A nanobody against the flagellar protein FliJ

The starting design was a nanobody modelled against the helices of FliJ, a component of the bacterial flagellar export machinery.

Target sequence: MKANASLQTLVDLSQNKVDDAARHLQELRTERDAAHSQLDMLQTYRQDYAQRLLNVGQTGVTMANYHNFRRFIVTLDQAISQQNSVIQALEEKMEQGRQLWYGHLQRLKAYETLIDRRLQTQQVQQQRMEQRNSDEIAARLFTRSQTAY

Starting nanobody: QVQLQESGGGTVQPGGSLKLSCSAAPELFSRGYAIGWFRQAPGQEREFVAGISGSGGSTYYADSVKGRFTISRDNAMNAVYLQMNSVKAEDTAVYYCAAARHVLLLAHGMGIDYWGQGTQVTVSS

Co-folded model of the target and the binder:
């Protein structure tokens, strides 16, 4: 009984760690999804801007305008590259968080198994004691019945 | 439609401190816009001061303000702050909040999607 109460405390603490790790993973997933949305926005912006540059080139463009367009595309490509690095860093954090979460989950399952085994052992011992008491009572009643006769 | 609103401007003595706030529409924060500050002194072109990425992980500063100004982002308040320390007379300007799809665009003064109305900062004894 007391050992099961101590194990239940360990289960409760381990469950909290599982829940905390899961919450952290969800926060990272939200960040990663937001970073992907930003990447999509930048890639669409680049595609639209590149199309406008082609249209301006067909109608004539000054050297100053061409230089400004080119500078913008280079800067936009740098922004896209930075965004890909942000996404990769988040994916690495998510893998680390997934491994931490799994470790906490395995510890929780181990404690739950120990509690189940102790409860089963206690139930078997209680059933054996109750059966022994019932057999003893029946034996006493049988003995009385034999002597009264 | 007001997407960015500055506040906190005023008069400050040289060497003093001032904190500017930029309140942004929640959709700019949820879409991860980079937000930053530009300033324009009389007779000058508008110049980049500081910018912060949508994630808050990347900050950029003009050389003239490095070490004196700090930009920060508060997603819960939908606000970006510019802490101005050790201010100088040449910091006197109208300060504008700006938003772009990436902080590098802010830093190069390109692709600015939204501008605030500006707040005056005056450094005088």
């Amino acid at each position: 009984m007391k050992a099961n109460a101590s194990l239940q405390t360990l289960v409760d603490l381990s469950q909290n760690k599982v829940d905390d790790a899961a919450r952290h993973l969800q926060e990272l997933r939200t960040e990663r999804d937001a970073a992907h949305s930003q990447l999509d926005m930048l890639q669409t912006y680049r595609q639209d801007y590149a199309q406008r540059l082609l249209n301006v080139g067909q109608t004539g463009v000054t050297m100053a305008n061409y230089h400004n367009f080119r500078r913008f595309i280079v800067t936009l490509d740098q922004a896209i590259s930075q965004q890909n690095s942000v996404i990769q860093a988040l994916e690495e954090k998510m893998e680390q968080g997934r491994q931490l979460w799994y470790g906490h989950l395995q510890r929780l399952k181990a404690y739950e198994t120990l509690i189940d085994r102790r409860l089963q052992t206690q139930q078997v011992q209680q059933q054996r004691m109750e059966q022994r008491n019932s057999d003893e009572i029946a034996a006493r009643l049988f003995t009385r019945s034999q002597t009264a006769y | 439609q007001v997407q960015l609103q500055e506040s906190g401007g005023g008069t400050v003595q040289p060497g003093g401190s001032l904190k500017l706030s930029c309140s942004a529409a929640p959709e700019l924060f949820s879409r991860g816009y980079a937000i930053g500050w530009f300033r324009q002194a009389p007779g000058q072109e508008r110049e980049f001061v500081a910018g912060i990425s949508g994630s808050g992980g990347s900050t950029y500063y003009a050389d003239s303000v490095k070490g004196r100004f700090t930009i920060s982002r508060d997603n819960a308040m939908n606000a970006v702050y510019l802490q101005m320390n050790s201010v100088k007379a040449e910091d006197t300007a109208v300060y504008y909040c700006a938003a772009a799809r990436h902080v590098l665009l802010l830093a190069h003064g390109m692709g600015i999607d939204y501008w605030g109305q500006g707040t005056q900062v005056t450094v005088s004894s």

Residues are numbered sequentially along each chain, not by an antibody scheme. The binder's CDR3 loop made most of the contact, laying Arg101, His102, Leu104, Leu105, His108 and Met110 across two target stretches, Met41 to Tyr45 and Arg71 to Gln82. The backbone of Gly32 in CDR1 hydrogen-bonded to target Gln38, and Tyr60 in CDR2 to target Gln82. All structures and outcomes here were computed, and none was confirmed by experiment. Each mutant was built on and compared with the template, meaning the best design up to that point.

The first mutant had phenylalanine in place of His102 and isoleucine in place of Gly111. The histidine had rested on target Leu42, Ala79 and Gln82, while the glycine had grazed target Tyr45 and Phe72. The pair was predicted to make a far looser binder than the template. No reliable pose emerged, so neither swap could be singled out, and both were dropped.

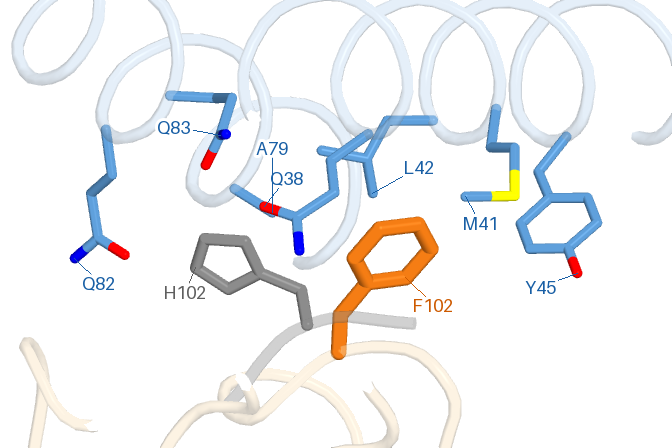
Phenylalanine (orange) in place of His102 (gray), with target residues including Leu42, Ala79 and Gln82 in blue. These views use one predicted model apiece and draw its polar contacts as dashes; the description keeps to bonds found in a majority of the models.

Next came lysine in place of Arg31, which had brushed target Gln38 and Met41, and leucine in place of His102, which had sat on target Leu42, Ala79 and Gln82. The predicted direction for binding was steeply downward. The binder's placement became uncertain, and the template stayed. Two hydrophobic replacements hinted that this partly polar site preferred histidine, though each came with a second swap.

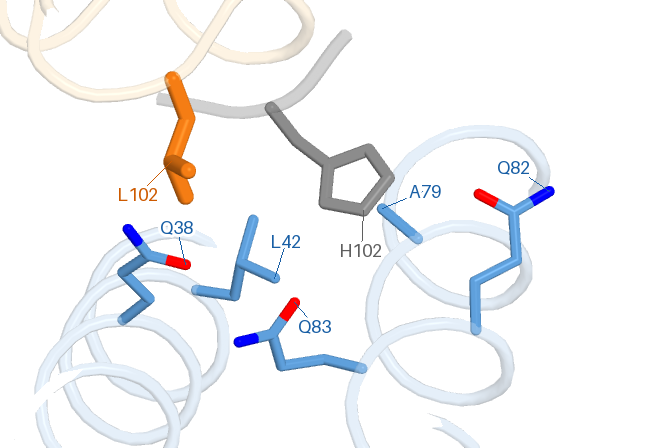
Leucine in place of His102, near target Leu42, Ala79 and Gln82.

Valine went in place of both Met110 and Gly111 in CDR3. The methionine had lain against target Arg71 and Phe72, and the glycine had scarcely reached target Tyr45 and Phe72. Together the swaps improved predicted binding, and this mutant became the template. Val110 met target Phe72 and Thr75, and Val111 met target Tyr45. Binder Arg101 gained contact with target Leu42 and a hydrogen bond to Gln38, while binder Gly32 lost its bond and Leu105 left target Phe72. Compact hydrophobic side chains probably suited this aromatic patch, although neither valine was tested alone.

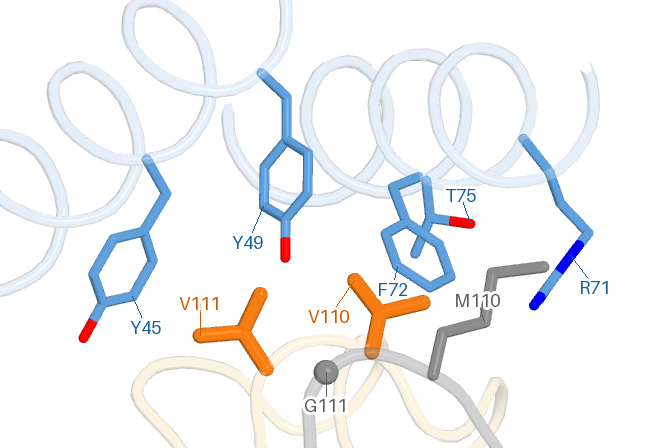
Valines in place of Met110 and Gly111, near target Tyr45, Phe72 and Thr75.

In CDR2, tyrosine went in place of Ser55, which had only skimmed target Glu31. The binder bearing it was predicted to engage FliJ far less tightly than the template, which was kept. There was no dependable pose to inspect, so contacts could not explain the loss.

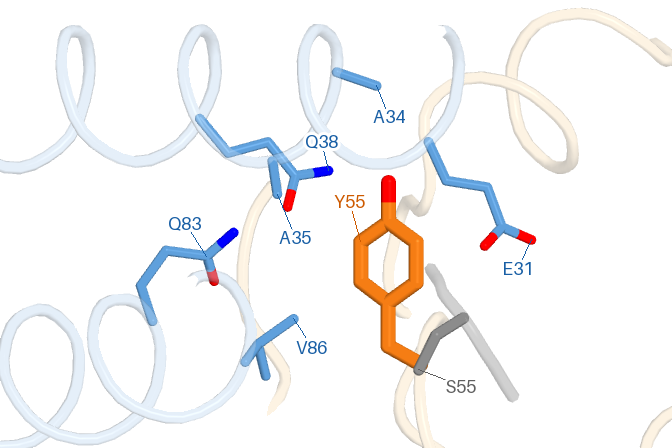
Tyrosine in place of Ser55, near target Glu31, Ala35 and Val86.

The next mutant carried serine in place of Tyr33 in CDR1 and glycine in place of His102. The tyrosine had lightly touched target Gln38, and the histidine had nestled among target Leu42, Ala79, Gln82 and Gln83. Introducing both gave much looser predicted binding and no settled pose, and the template stood. Removing the histidine ring plausibly left a hole between the helices, though the serine may also have contributed.

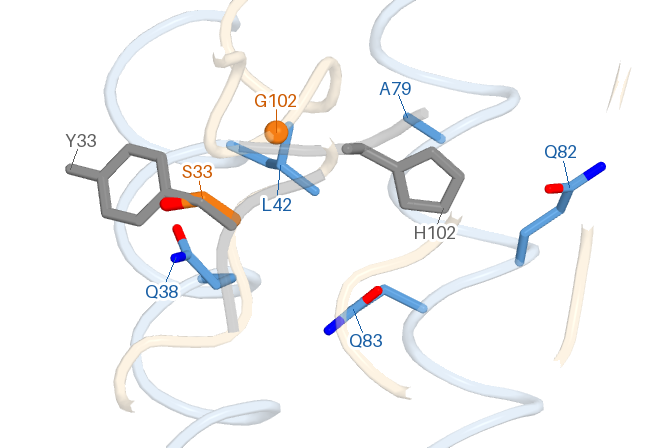
Glycine in place of His102 and serine in place of Tyr33, laid onto the template's pose near target Gln38, Leu42 and Gln82.

Glutamate in place of Arg31 was then combined with tyrosine in place of Ser55. The arginine's backbone had hydrogen-bonded to target Gln38, and the serine had grazed target Glu31. The pair was predicted to make a tighter binder, and both swaps entered the template. Binder Glu31 kept the backbone bond, while Tyr55 lay on target Ala35 and Val86 and hydrogen-bonded to the Ala35 backbone. Since the same tyrosine had fared badly alone, the glutamate made the difference in this pairing. Its unchanged contact did not explain why, and it was never tried by itself.

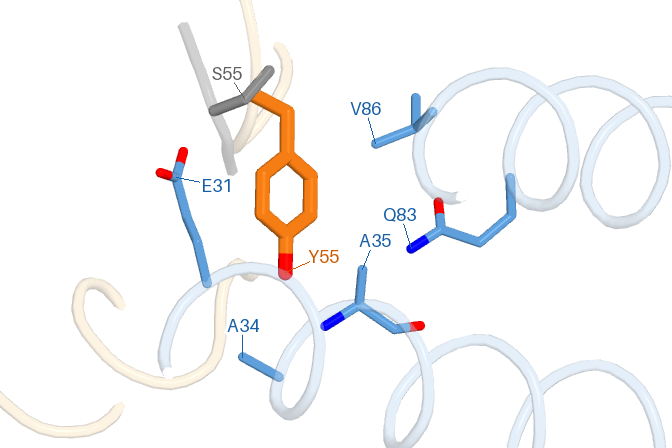
Tyrosine in place of Ser55, near target Ala34, Ala35 and Val86.

Back in CDR3, lysine went in place of Arg101 and phenylalanine in place of Leu104. The arginine had hydrogen-bonded to target Gln38 and Tyr45 while lying across Met41 and Leu42, and the leucine had covered target Gln78, Ala79 and Gln82. Predicted binding went sharply downward, with no trustworthy pose, and neither swap was kept. Lysine may have been unable to bridge two partners as arginine's broad guanidinium group did, or the phenyl ring may have fitted poorly.

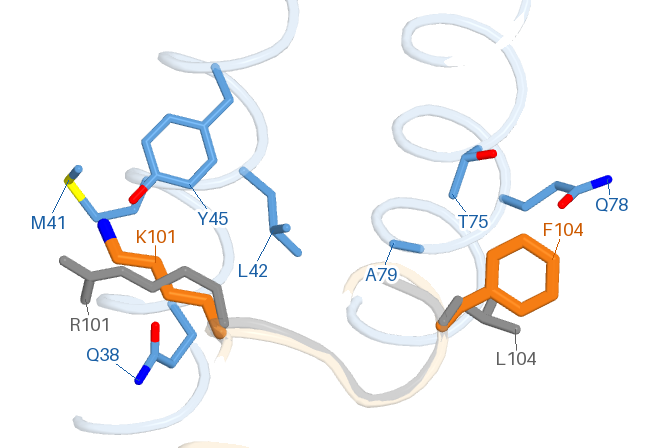
Lysine in place of Arg101 and phenylalanine in place of Leu104, laid onto the template's pose near target Gln38, Tyr45 and Gln78.

Another mutant put phenylalanine in place of both Tyr55 and Leu105. The tyrosine had touched target Ala35 and Val86, bonding to the Ala35 backbone, and the leucine had contacted target Leu42 and Leu76. These swaps severely impaired predicted binding and were discarded. The binder could not be placed with confidence. Loss of the tyrosine hydroxyl and crowding between the helices at position 105 were both possible causes.

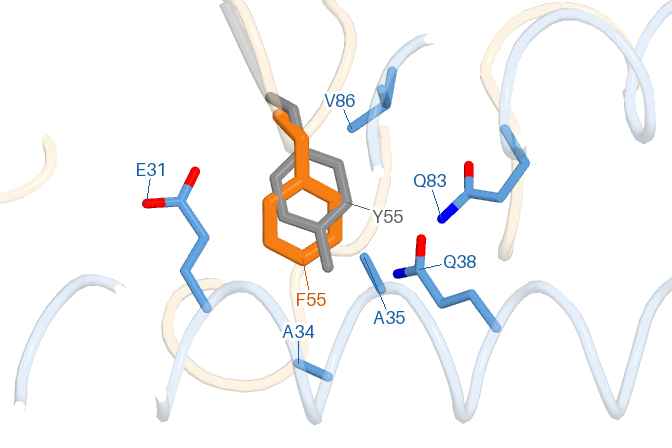
Phenylalanine in place of Tyr55, near target Ala35 and Val86.

Glutamate was tried in place of Val110, which had leaned on target Phe72 and Thr75. This binder was predicted to hold FliJ less tightly than the template and was set aside. Glu110 still touched target Phe72 and added a hydrogen bond to Tyr49. Among other shifts, binder Arg101 lost target Leu42 and its bond to Tyr45. Placing a charge against an aromatic surface probably cost more than the new bond returned.

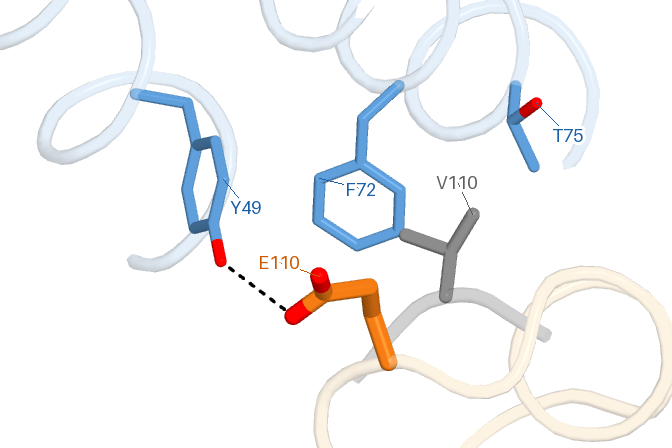
Glutamate in place of Val110, near target Tyr49, Phe72 and Thr75.

Valine then went in place of Leu105, the neighbor of target Leu42 and Leu76. With this swap, predicted binding held about steady, and the template was unchanged. Val105 touched target Phe72 instead, as did binder His108 and Val111, while binder Arg101 lost its bond to target Tyr45 and binder His102 gained one to target Gln82. Gains and losses apparently balanced around the smaller aliphatic side chain.

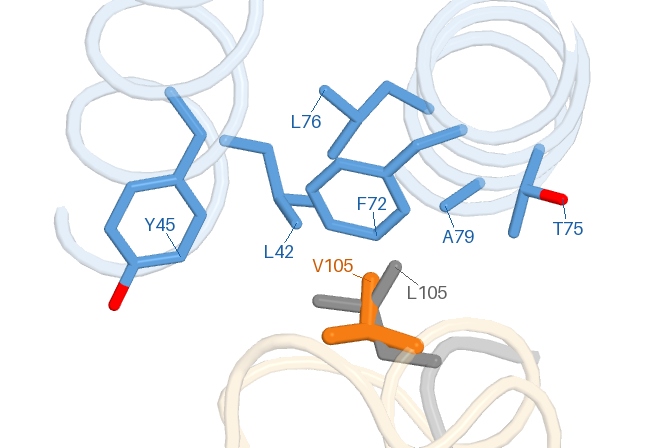
Valine in place of Leu105, near target Leu42, Phe72 and Leu76.

In CDR1, glutamate went in place of Tyr33, which had made only glancing contact with target Gln38. The swap was predicted to make a far looser binder and was dropped. No reliable pose remained. So faint a contact did not explain the loss, and the ring may instead have supported the binder's own loops.

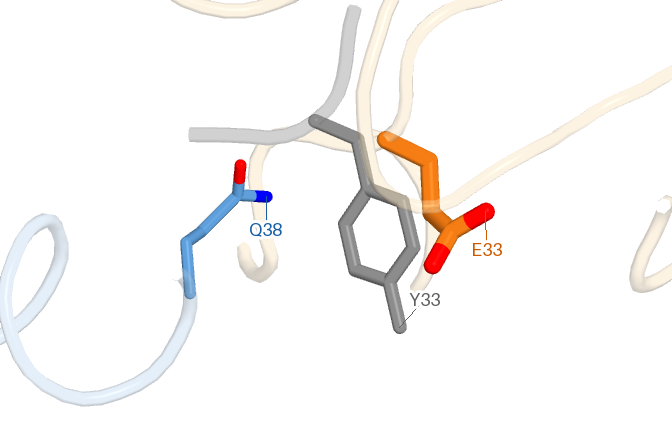
Glutamate in place of Tyr33, near target Gln38.

Leucine in place of Gly32 came with arginine in place of Tyr55. The glycine had brushed target Gln38, and the tyrosine had held target Ala35 and Val86. The computed direction for binding was strongly downward, with no convincing pose, and the template stayed. Leucine may have strained CDR1, or flexible, charged arginine may have been a poor substitute for a ring on that nonpolar patch.

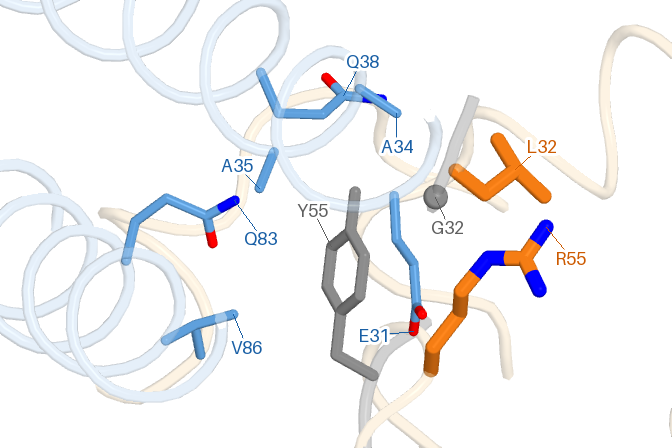
Arginine in place of Tyr55 and leucine in place of Gly32, laid onto the template's pose near target Ala35, Gln38 and Val86.

In CDR2, proline went in place of Gly56, which had no consistent contact with the target. The swap improved predicted binding and joined the template. Pro56 itself only grazed target Val86, but neighboring Tyr55 shifted off target Ala35, reached Leu90 and hydrogen-bonded to Lys93. Binder Asp113 also settled against target Tyr45. Proline restricts the backbone, so the gain probably came from shaping the loop that presented the tyrosine.

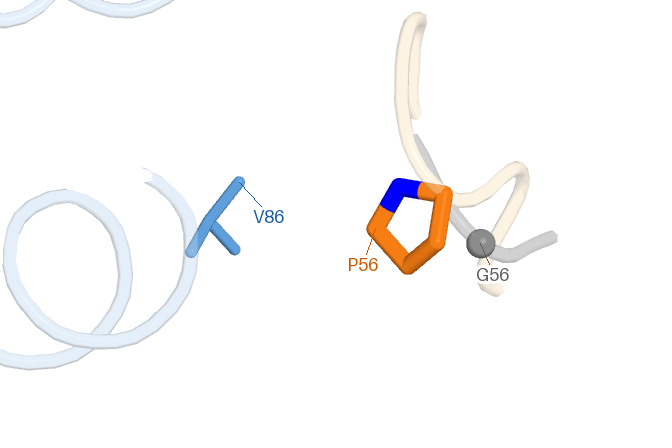
Proline in place of Gly56, near target Val86.

The following mutant had leucine in place of Tyr60 and aspartate in place of Val111. The tyrosine by then only skimmed target Gln82, whereas the valine sat among target Tyr45, Tyr49 and Phe72. This binder was predicted to engage FliJ far less tightly than the template and was not kept. Its pose was unresolved. A carboxylate in that aromatic cluster seemed the likelier cause, but the swaps were not separated.

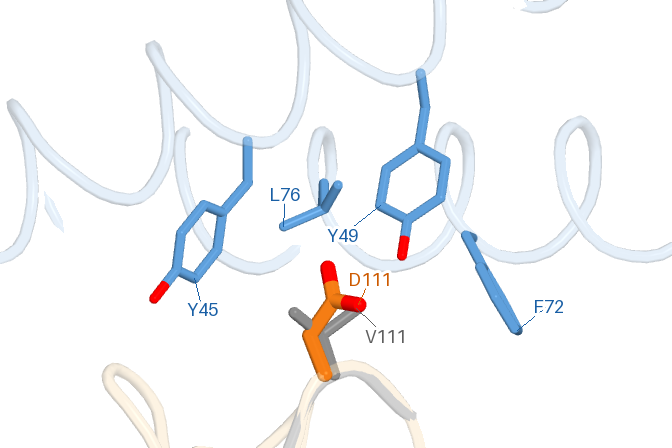
Aspartate in place of Val111, laid onto the template's pose near target Tyr45, Tyr49 and Phe72.

Valine in place of binder Glu31 was paired with glutamine in place of Tyr55. The glutamate's backbone had bonded to target Gln38, and the tyrosine had lain on target Glu31, Val86 and Leu90 while bonding to Lys93. Introducing them gave looser predicted binding, so the template stood. Val31 rested on target Gln38, whose backbone bond passed to binder Gly32, and Gln55 kept only target Glu31. Losing the ring's reach probably mattered, though the valine could have shared the blame.

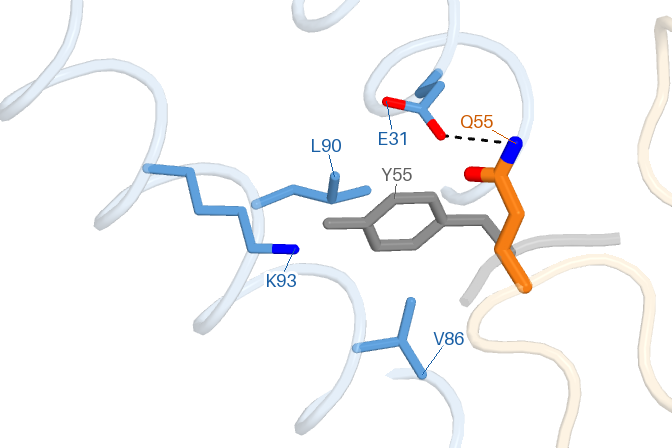
Glutamine in place of Tyr55, near target Glu31, Val86, Leu90 and Lys93.

Valine went in place of Arg101, with tyrosine in place of Leu104. The arginine had spanned target Gln38, Met41, Leu42 and Tyr45, and the leucine had touched target Gln78 and Gln82. The pair was predicted to make a looser binder and was dropped. Tyr104 kept the leucine's partners and added target Ala79. Val101 still touched target Met41, Leu42 and Tyr45, but the arginine's hydrogen bonds to Gln38 and Tyr45 were gone. That was a plausible cause, though the tyrosine could not be cleared.

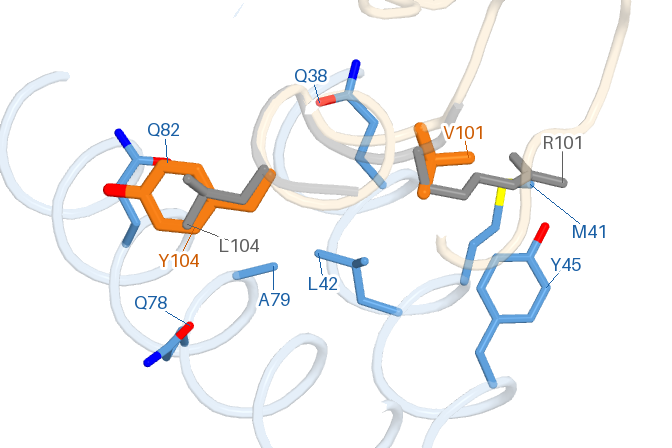
Valine in place of Arg101 and tyrosine in place of Leu104, near target Gln38, Tyr45, Gln78 and Gln82.

The best design overall was the template carrying Glu31, Tyr55, Pro56, Val110 and Val111. It was predicted to bind far better than the start, with a confidently modelled interface.

Final nanobody: QVQLQESGGGTVQPGGSLKLSCSAAPELFSEGYAIGWFRQAPGQEREFVAGISGYPGSTYYADSVKGRFTISRDNAMNAVYLQMNSVKAEDTAVYYCAAARHVLLLAHGVVIDYWGQGTQVTVSS

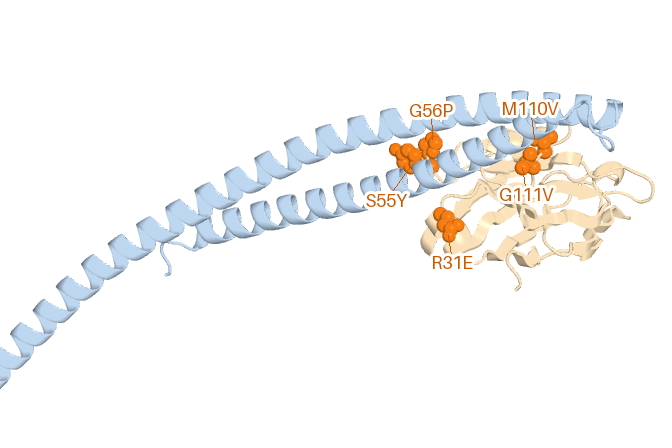
The whole final complex, with the target pale blue, the binder pale orange and the side chains that differ from the start as orange spheres.

Against FliJ, the predictions favored a CDR3 that combined hydrophobic packing with a few polar anchors. They preferred arginine at 101, bridging target Gln38 and Tyr45, and histidine at 102, between target Leu42 and Gln82, although both were only ever replaced alongside other swaps. Aliphatic side chains suited the surrounding positions: leucine at 104, leucine or valine at 105, and valines at 110 and 111 against target Tyr45, Tyr49 and Phe72. Outside CDR3, they favored tyrosine at 55 when accompanied by binder Glu31, with proline at 56 apparently steering the ring toward target Leu90 and Lys93.

The predictions disfavored glutamate at binder position 110, even with a new hydrogen bond, and at 33, despite that position's slight contact. On the weaker evidence of paired swaps, they also argued against aspartate at 111, aromatic rings at 104 or 105, a bulky residue at 32, and giving up Tyr55 once it was established.